# Reshaping a minibinder for a cohesin domain-containing protein

The target is a cohesin domain-containing protein: MVTSIPAFHVSDLSKVEGSGDVFIDSRKDAVSSGVFGVRLAVHFDPVVDDYPVGTLQIKVDLSDSAKGIFKATSIELINSYGKHNPTVYLTGRCLPEASTGTVQPKGCRFWLMIANNKSGTTAQGTPDIVGFAIHDRSGNRIAYCTGPLKSGDFIVAAK

The starting binder: MSKLEKRALKLLKAAQKQLKKYEKQIDGEPLSEKEIIELFDILFELIGALQKVYFKILNGDSDDD

Every structure and binding outcome here is a computer prediction, and nothing has been measured in the lab.

## Along both helices

Q: How does the candidate with E to Q at position 23 and Q to N at position 51 bind compared with the starting design?

A: It is predicted to bind about as well, so the start remains the running best. Q23 gives up the glutamate's contact with target Y81. The shorter N51 stays against target H135, adds a hydrogen bond to it and also meets W111. Loss and gain may cancel, or both may be minor.

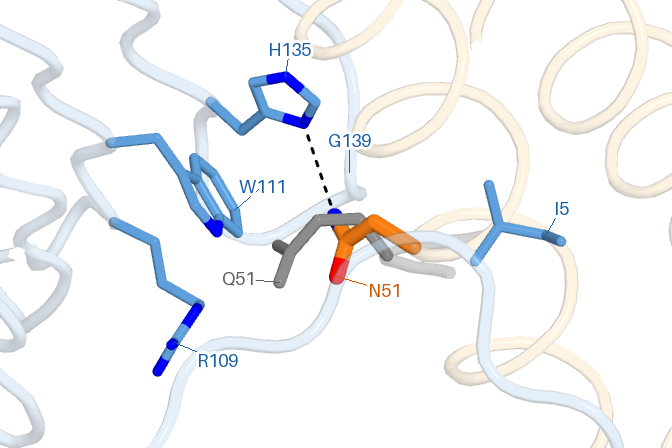
Q to N at position 51 near target W111 and H135, with the old side chain gray, the new one orange and target residues blue. Only one of the repeated predictions is pictured each time, with dashes for its possible hydrogen bonds; the discussion ignores those that don't recur across predictions.

Q: With I to Y at position 36 and E to A at position 45, does the binder retain less affinity?

A: No, it is modelled to retain about the same, and neither swap is kept. Y36 preserves the contacts with target A115 and I129 and adds a hydrogen bond to N117, but binder I37 slips off target I129. Position 45 only grazes target R141 either way.

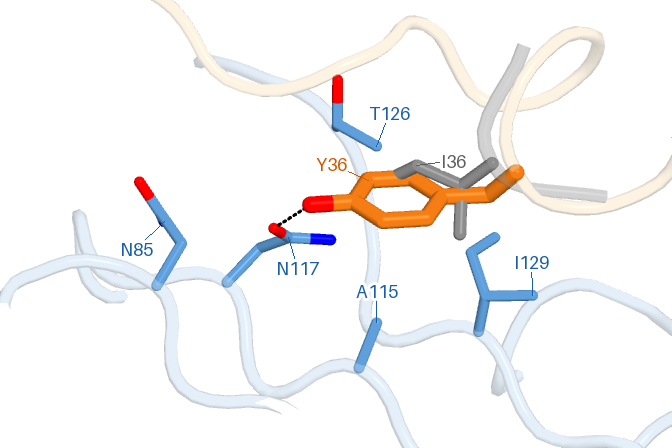
I to Y at position 36, beside target A115, N117 and I129.

Q: Suppose D to L at position 27 and E to N at position 33 are introduced. What happens to binding?

A: It is expected to weaken. In the running best, D27 skims the target loop from G82 to H84, and E33 rests on target I129 and P148. The candidate, missing both negative charges, cannot be placed reliably on the target, so its contacts cannot show which swap matters.

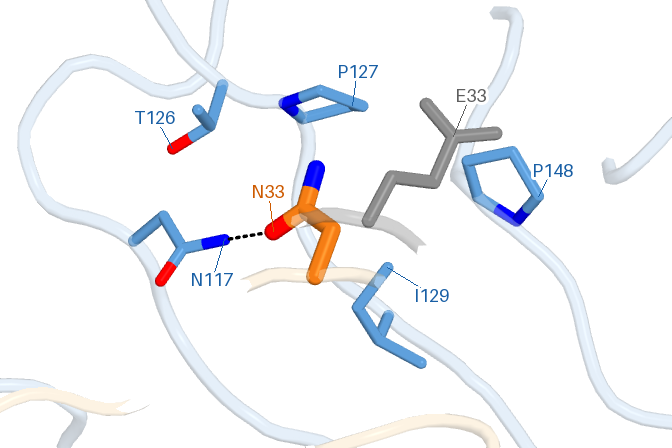
E to N at position 33, near target I129 and P148.

Q: Does L to F at position 12 gain or lose affinity?

A: It gains a great deal of predicted affinity and becomes the running best. L12 has no lasting contact, whereas F12 lies against target P6 and F8. Aromatic rings pair well with proline and with each other, and reaching this patch probably steadies the first helix. Binder A15, I37 and L50 also pick up target F8, G147 and I5, respectively.

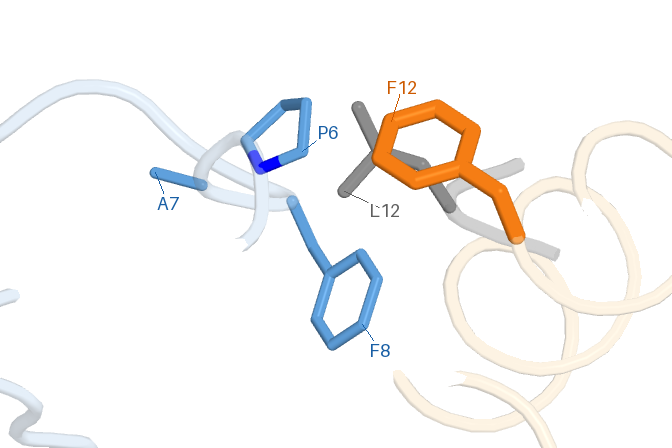
L to F at position 12, beside target P6 and F8.

## The turn and the polar edges

Q: Do I to V at position 26, Q to S at position 51 and F to E at position 55 add up to a gain of affinity?

A: No, they reduce computed affinity. I26 nestles against target Y81, G82 and N85 and shares a backbone hydrogen bond with H84, while the smaller valine holds none of these steadily. Serine largely withdraws from the glutamine's partners, target W111 and H135. E55 still meets target S138. Lost packing is a plausible cause, though no swap is isolated.

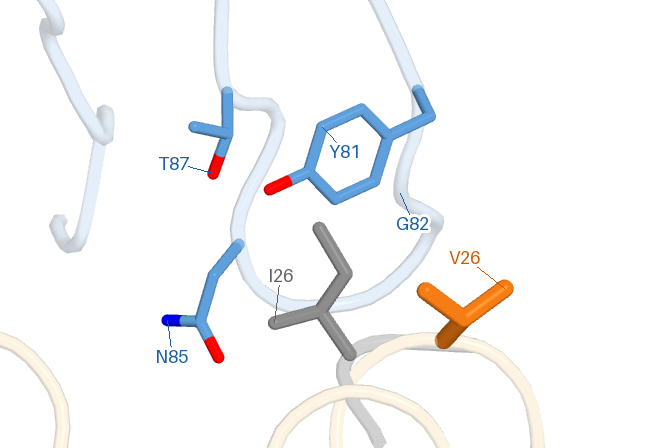
I to V at position 26, among target Y81, G82 and N85.

Q: True or false: the candidate with D to S at position 41, E to D at position 45 and L to P at position 50 binds less tightly than the running best.

A: True, it is predicted to bind far less tightly. S41 loses the aspartate's hydrogen bonds to target Y144 and T146, and P50 loses the leucine's hold on target I5 and F8. Proline also tends to disrupt helices, so either swap could be costly. D45 preserves the salt bridge to target R141.

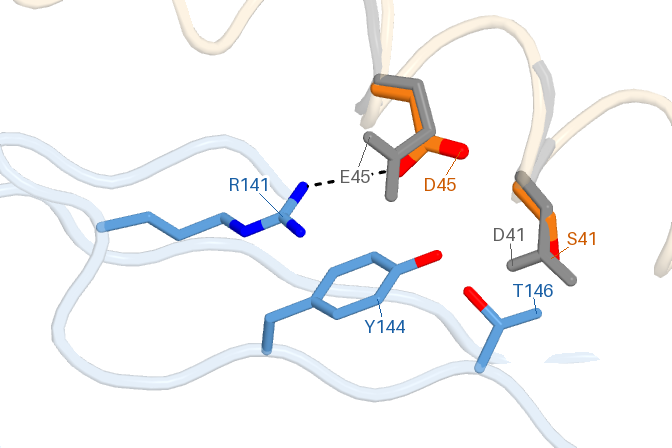
D to S at position 41 and E to D at position 45, with target R141, Y144 and T146.

Q: How does the candidate with D to E at position 27 compare with the running best?

A: It is modelled to bind much more weakly. D27 hydrogen-bonds to the backbone of target K83, and the glutamate version finds no dependable placement. The charge is unchanged, which suggests that the extra carbon fits poorly against this loop.

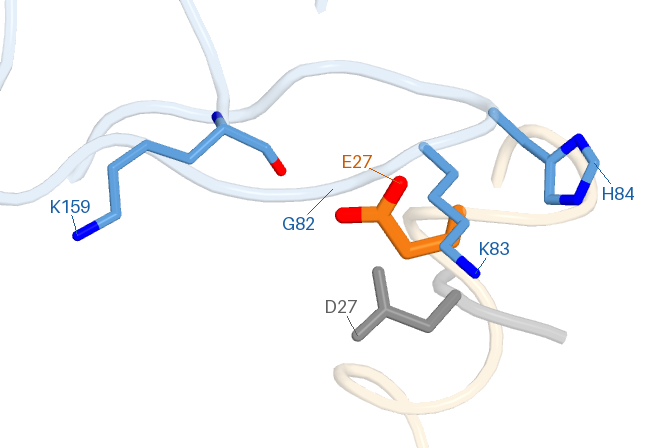
D to E at position 27, laid onto the earlier design's pose near target K83 and H84.

## The central strands and their rim

Q: With F to Y at position 40 and K to Y at position 52, does the binder retain less affinity?

A: Yes, far less in the prediction. F40 sits on a largely hydrophobic patch formed by target M113, A115, I129 and T146, while K52 merely brushes target G139. The candidate's placement is uncertain. Position 40 is the likelier culprit given its central location, but this pair cannot establish that.

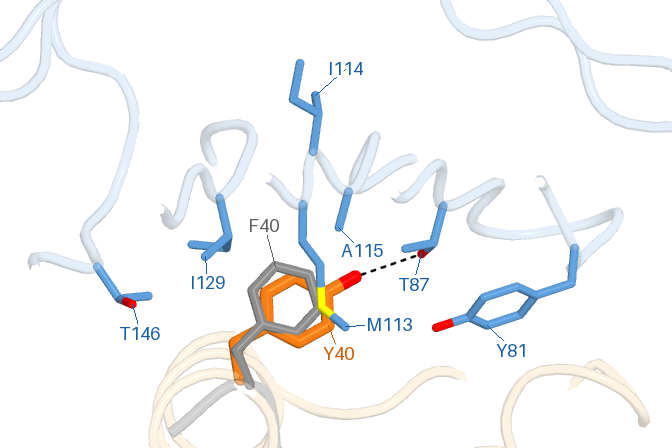
F to Y at position 40, near target M113, A115 and I129.

Q: Suppose the binder takes E to K at position 23. What happens to binding?

A: It is expected to weaken sharply. In the running best, E23 hydrogen-bonds to target H9 and leans on Y81. With lysine, no trustworthy complex emerges. A longer, positive side chain that cannot accept a hydrogen bond seems ill suited to this spot.

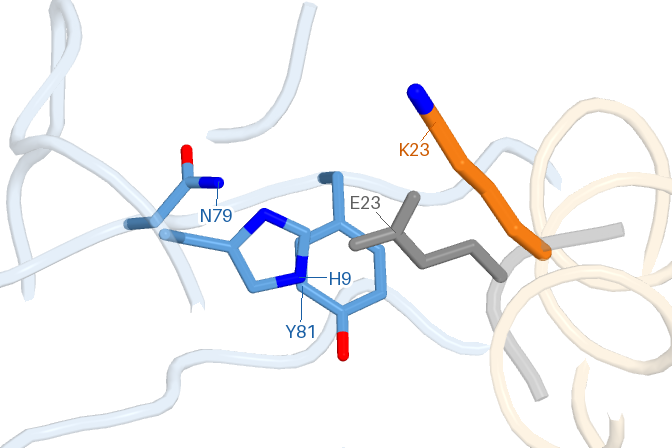
E to K at position 23, laid onto the earlier design's pose beside target H9 and Y81.

Q: Does pairing I to G at position 26 with D to E at position 27 gain or lose affinity?

A: It loses predicted affinity. Glycine has no side chain to replace the isoleucine against target Y81, G82 and N85. Position 27 trades its hydrogen bond to target K83 for a backbone one with H84. The drop is milder than with E27 alone, perhaps because glycine lets the turn adjust.

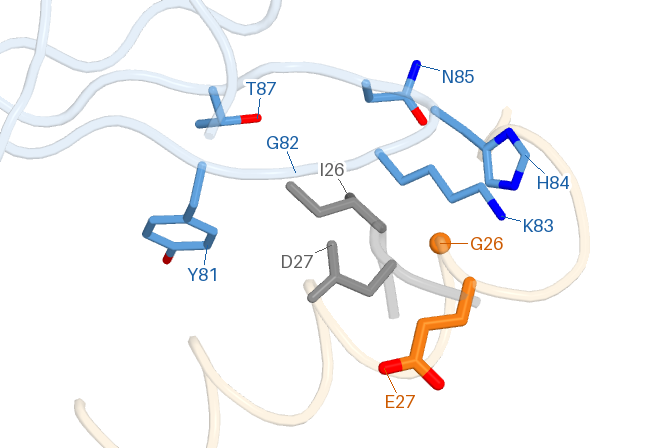
I to G at position 26 and D to E at position 27, along target Y81 through N85.

Q: Do K to Q at position 20 and I to L at position 47 bring a gain of affinity?

A: No, modelled affinity falls. Neither residue at position 20 steadily engages the target, and L47 meets target F8 and W111 just as isoleucine does. The binder even adds contacts elsewhere, so the contacts do not explain this result.

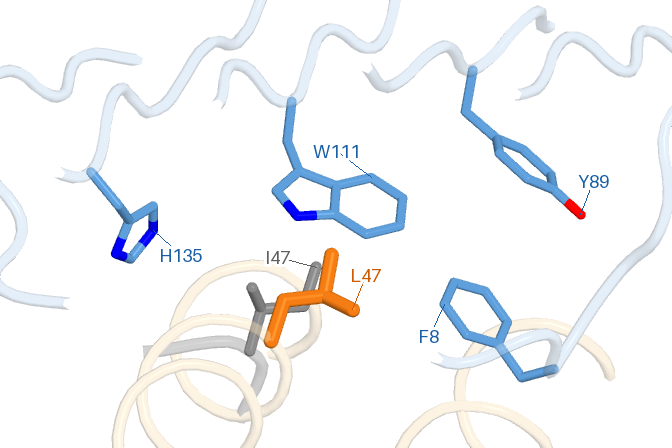
I to L at position 47, beside target F8 and W111.

Q: True or false: with only F to Y at position 40, the candidate binds less tightly than the running best.

A: True, it is computed to bind far less tightly. Phenylalanine's seat on target M113, A115, I129 and T146 again gives way to an uncertain placement. The only addition is a hydroxyl, which is probably costly to bury on this greasy surface. This swap alone could account for the earlier drop alongside Y52.

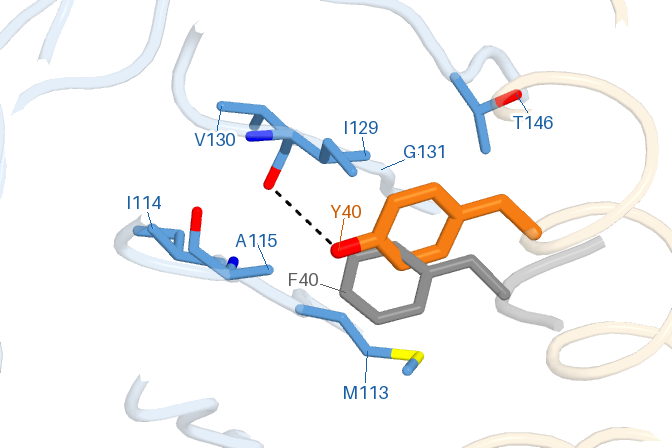
F to Y at position 40, with target M113, I129, V130 and G131.

Q: How does the candidate with F to Q at position 12, F to W at position 40 and L to H at position 50 compare with the running best?

A: It is predicted to bind much more tightly, and all three swaps carry forward. W40 keeps target M113, A115 and I129, leaves T146, and spreads onto I114, V130 and G131. That broad fit suggests tyrosine's problem is not simply size.

Q12 still reaches target P6 and F8, so those contacts need no ring. H50 keeps target F8 but releases I5, and binder Q16 joins it on F8. The tryptophan is a tempting explanation, but the gain belongs to the three swaps together.

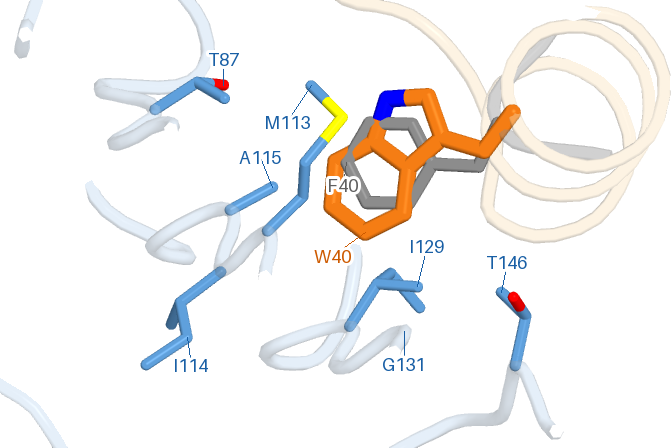
F to W at position 40, among target M113, I114, I129 and G131.

## The target loop from R137 to R141

Q: With E to D at position 45 and K to R at position 52, does the binder retain less affinity?

A: No, its expected affinity is about the same, and the running best stands. D45 turns a glancing contact with target R141 into a salt bridge, while R52, like the lysine, only skims target G139. Binder Q12 and Y54 lose target P6 and I5, respectively. Salt bridges at an interface's edge often add little because water competes for both charges.

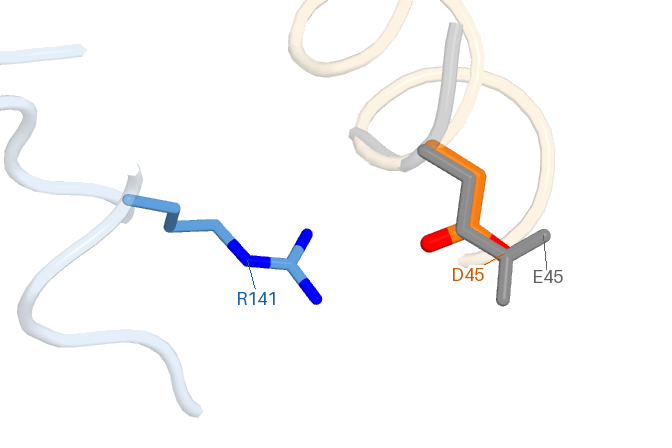
E to D at position 45, beside target R141.

Q: Suppose G to K at position 28 and F to M at position 55 go in together. What happens to binding?

A: It is predicted to improve, making this the running best. Flexible M55 covers target R137, S138 and G139 as phenylalanine does, and position 28 still just grazes target H84.

The differences lie elsewhere. Binder P30 gains target T121 and T122, and binder E45 forms a salt bridge with target R141, although binder I26 loses its backbone hydrogen bond to target H84. The benefit may therefore be indirect, and neither swap can claim it alone.

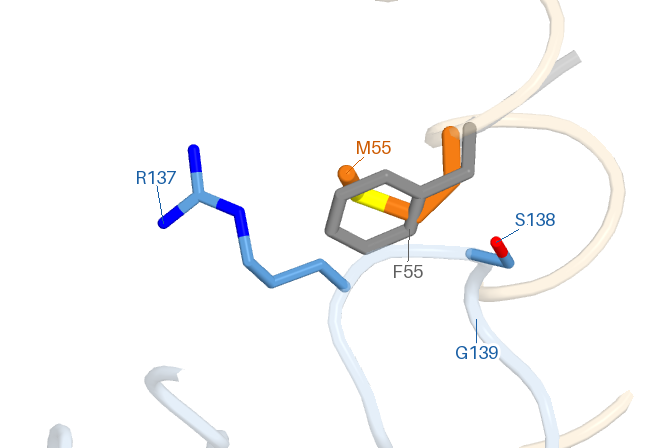
F to M at position 55, against target R137, S138 and G139.

Q: Does Q to E at position 51 gain or lose affinity?

A: Neither, as computed affinity is roughly unchanged, and glutamine stays. The side chain moves from target W111 to H135. Exchanging one ring neighbor for another appears to be an even trade, despite the added charge.

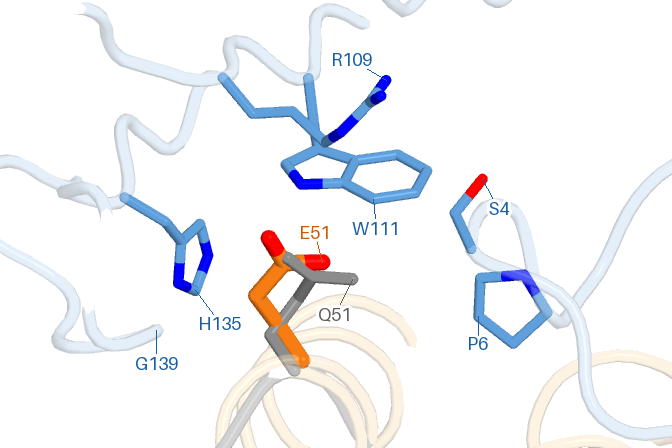
Q to E at position 51, near target W111 and H135.

## Around target Y81 and N85

Q: Do I to R at position 26 and L to K at position 31 make a gain-of-affinity pair?

A: No, they greatly reduce predicted affinity. R26 keeps target N85 but loses Y81 and G82. K31 touches target G125 in place of the leucine's backbone hydrogen bond to N85. The whole binder shifts, taking its L19 off target H9 and Y89 and its Y22 off target Y81. Two long, charged side chains seem hard to accommodate around this turn.

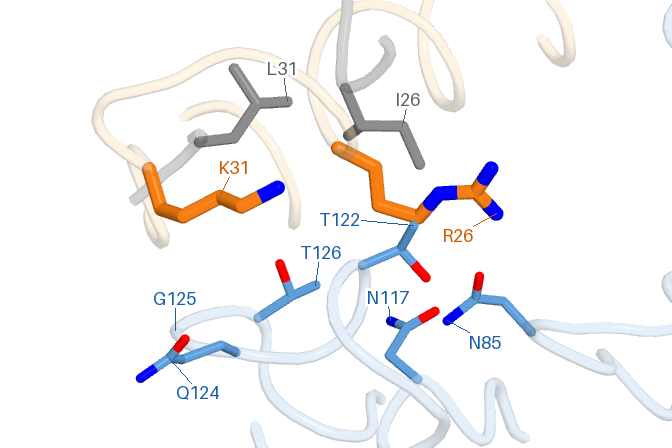
I to R at position 26 and L to K at position 31 near target N85 and G125, with the old binder laid onto the new pose.

Q: True or false: with only E to Q at position 23, the candidate binds less tightly than the running best.

A: False, modelled binding is roughly equal, and the swap is not kept. Q23 stays against target Y81 but drops the hydrogen bond to H9. Neither that bond nor the negative charge looks essential, so lysine's penalty more likely reflects its positive charge or length.

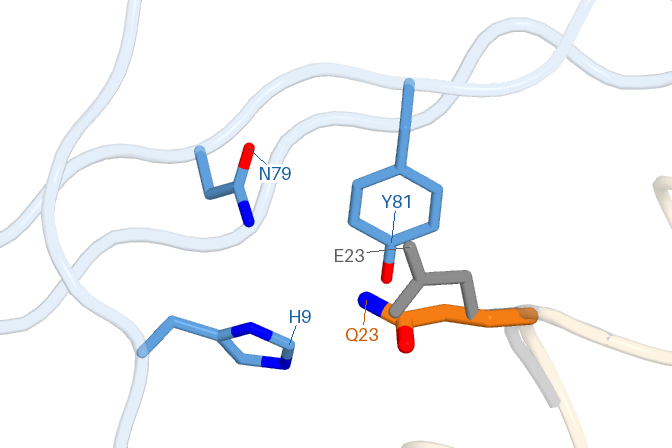
E to Q at position 23, beside target H9 and Y81.

## The whole interface

The best design overall is: MSKLEKRALKLQKAAQKQLKKYEKQIDKEPLSEKEIIELWDILFELIGAHQKVYMKILNGDSDDD

It carries L to Q at position 12, G to K at position 28, F to W at position 40, L to H at position 50 and F to M at position 55. It is predicted to bind far more tightly than the start, with a confidently modelled interface.

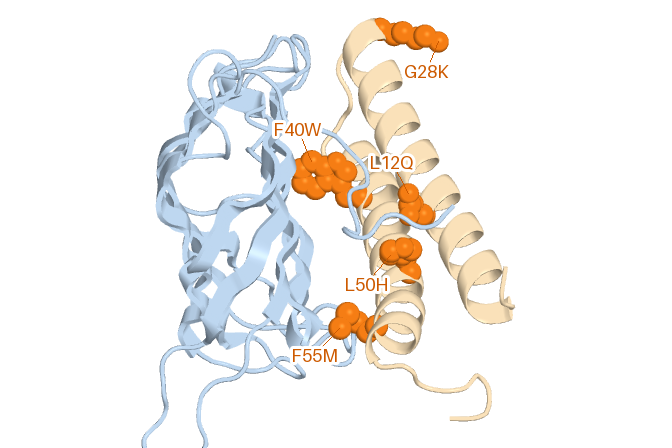
The final complex, with the target pale blue, the binder pale orange and the side chains that differ from the start as orange spheres.

## What this target wants

The predictions favor a hydrophobic center on the binder's second helix, where W40, L43, F44 and I47 cover the target strands around W111, M113 and G131. They also favor a side chain at position 12 that reaches target F8, as phenylalanine does alone and glutamine does alongside W40 and H50. Binder L19 and Y22 extend the interface toward the turn, where isoleucine at 26 and the short aspartate at 27 are preferred.

The edges are more forgiving. Binder positions 23 and 51 accept glutamate or glutamine, and position 45 accepts either acid. K28 and M55 are favored as a pair.

The clearest things to avoid are tyrosine at 40, lysine at 23 and glutamate at 27, each of which sharply lowers predicted affinity on its own. Combined swaps also argue, less directly, against a small or charged residue at 26, proline at 50, and removing the hydrogen bonds of binder D41.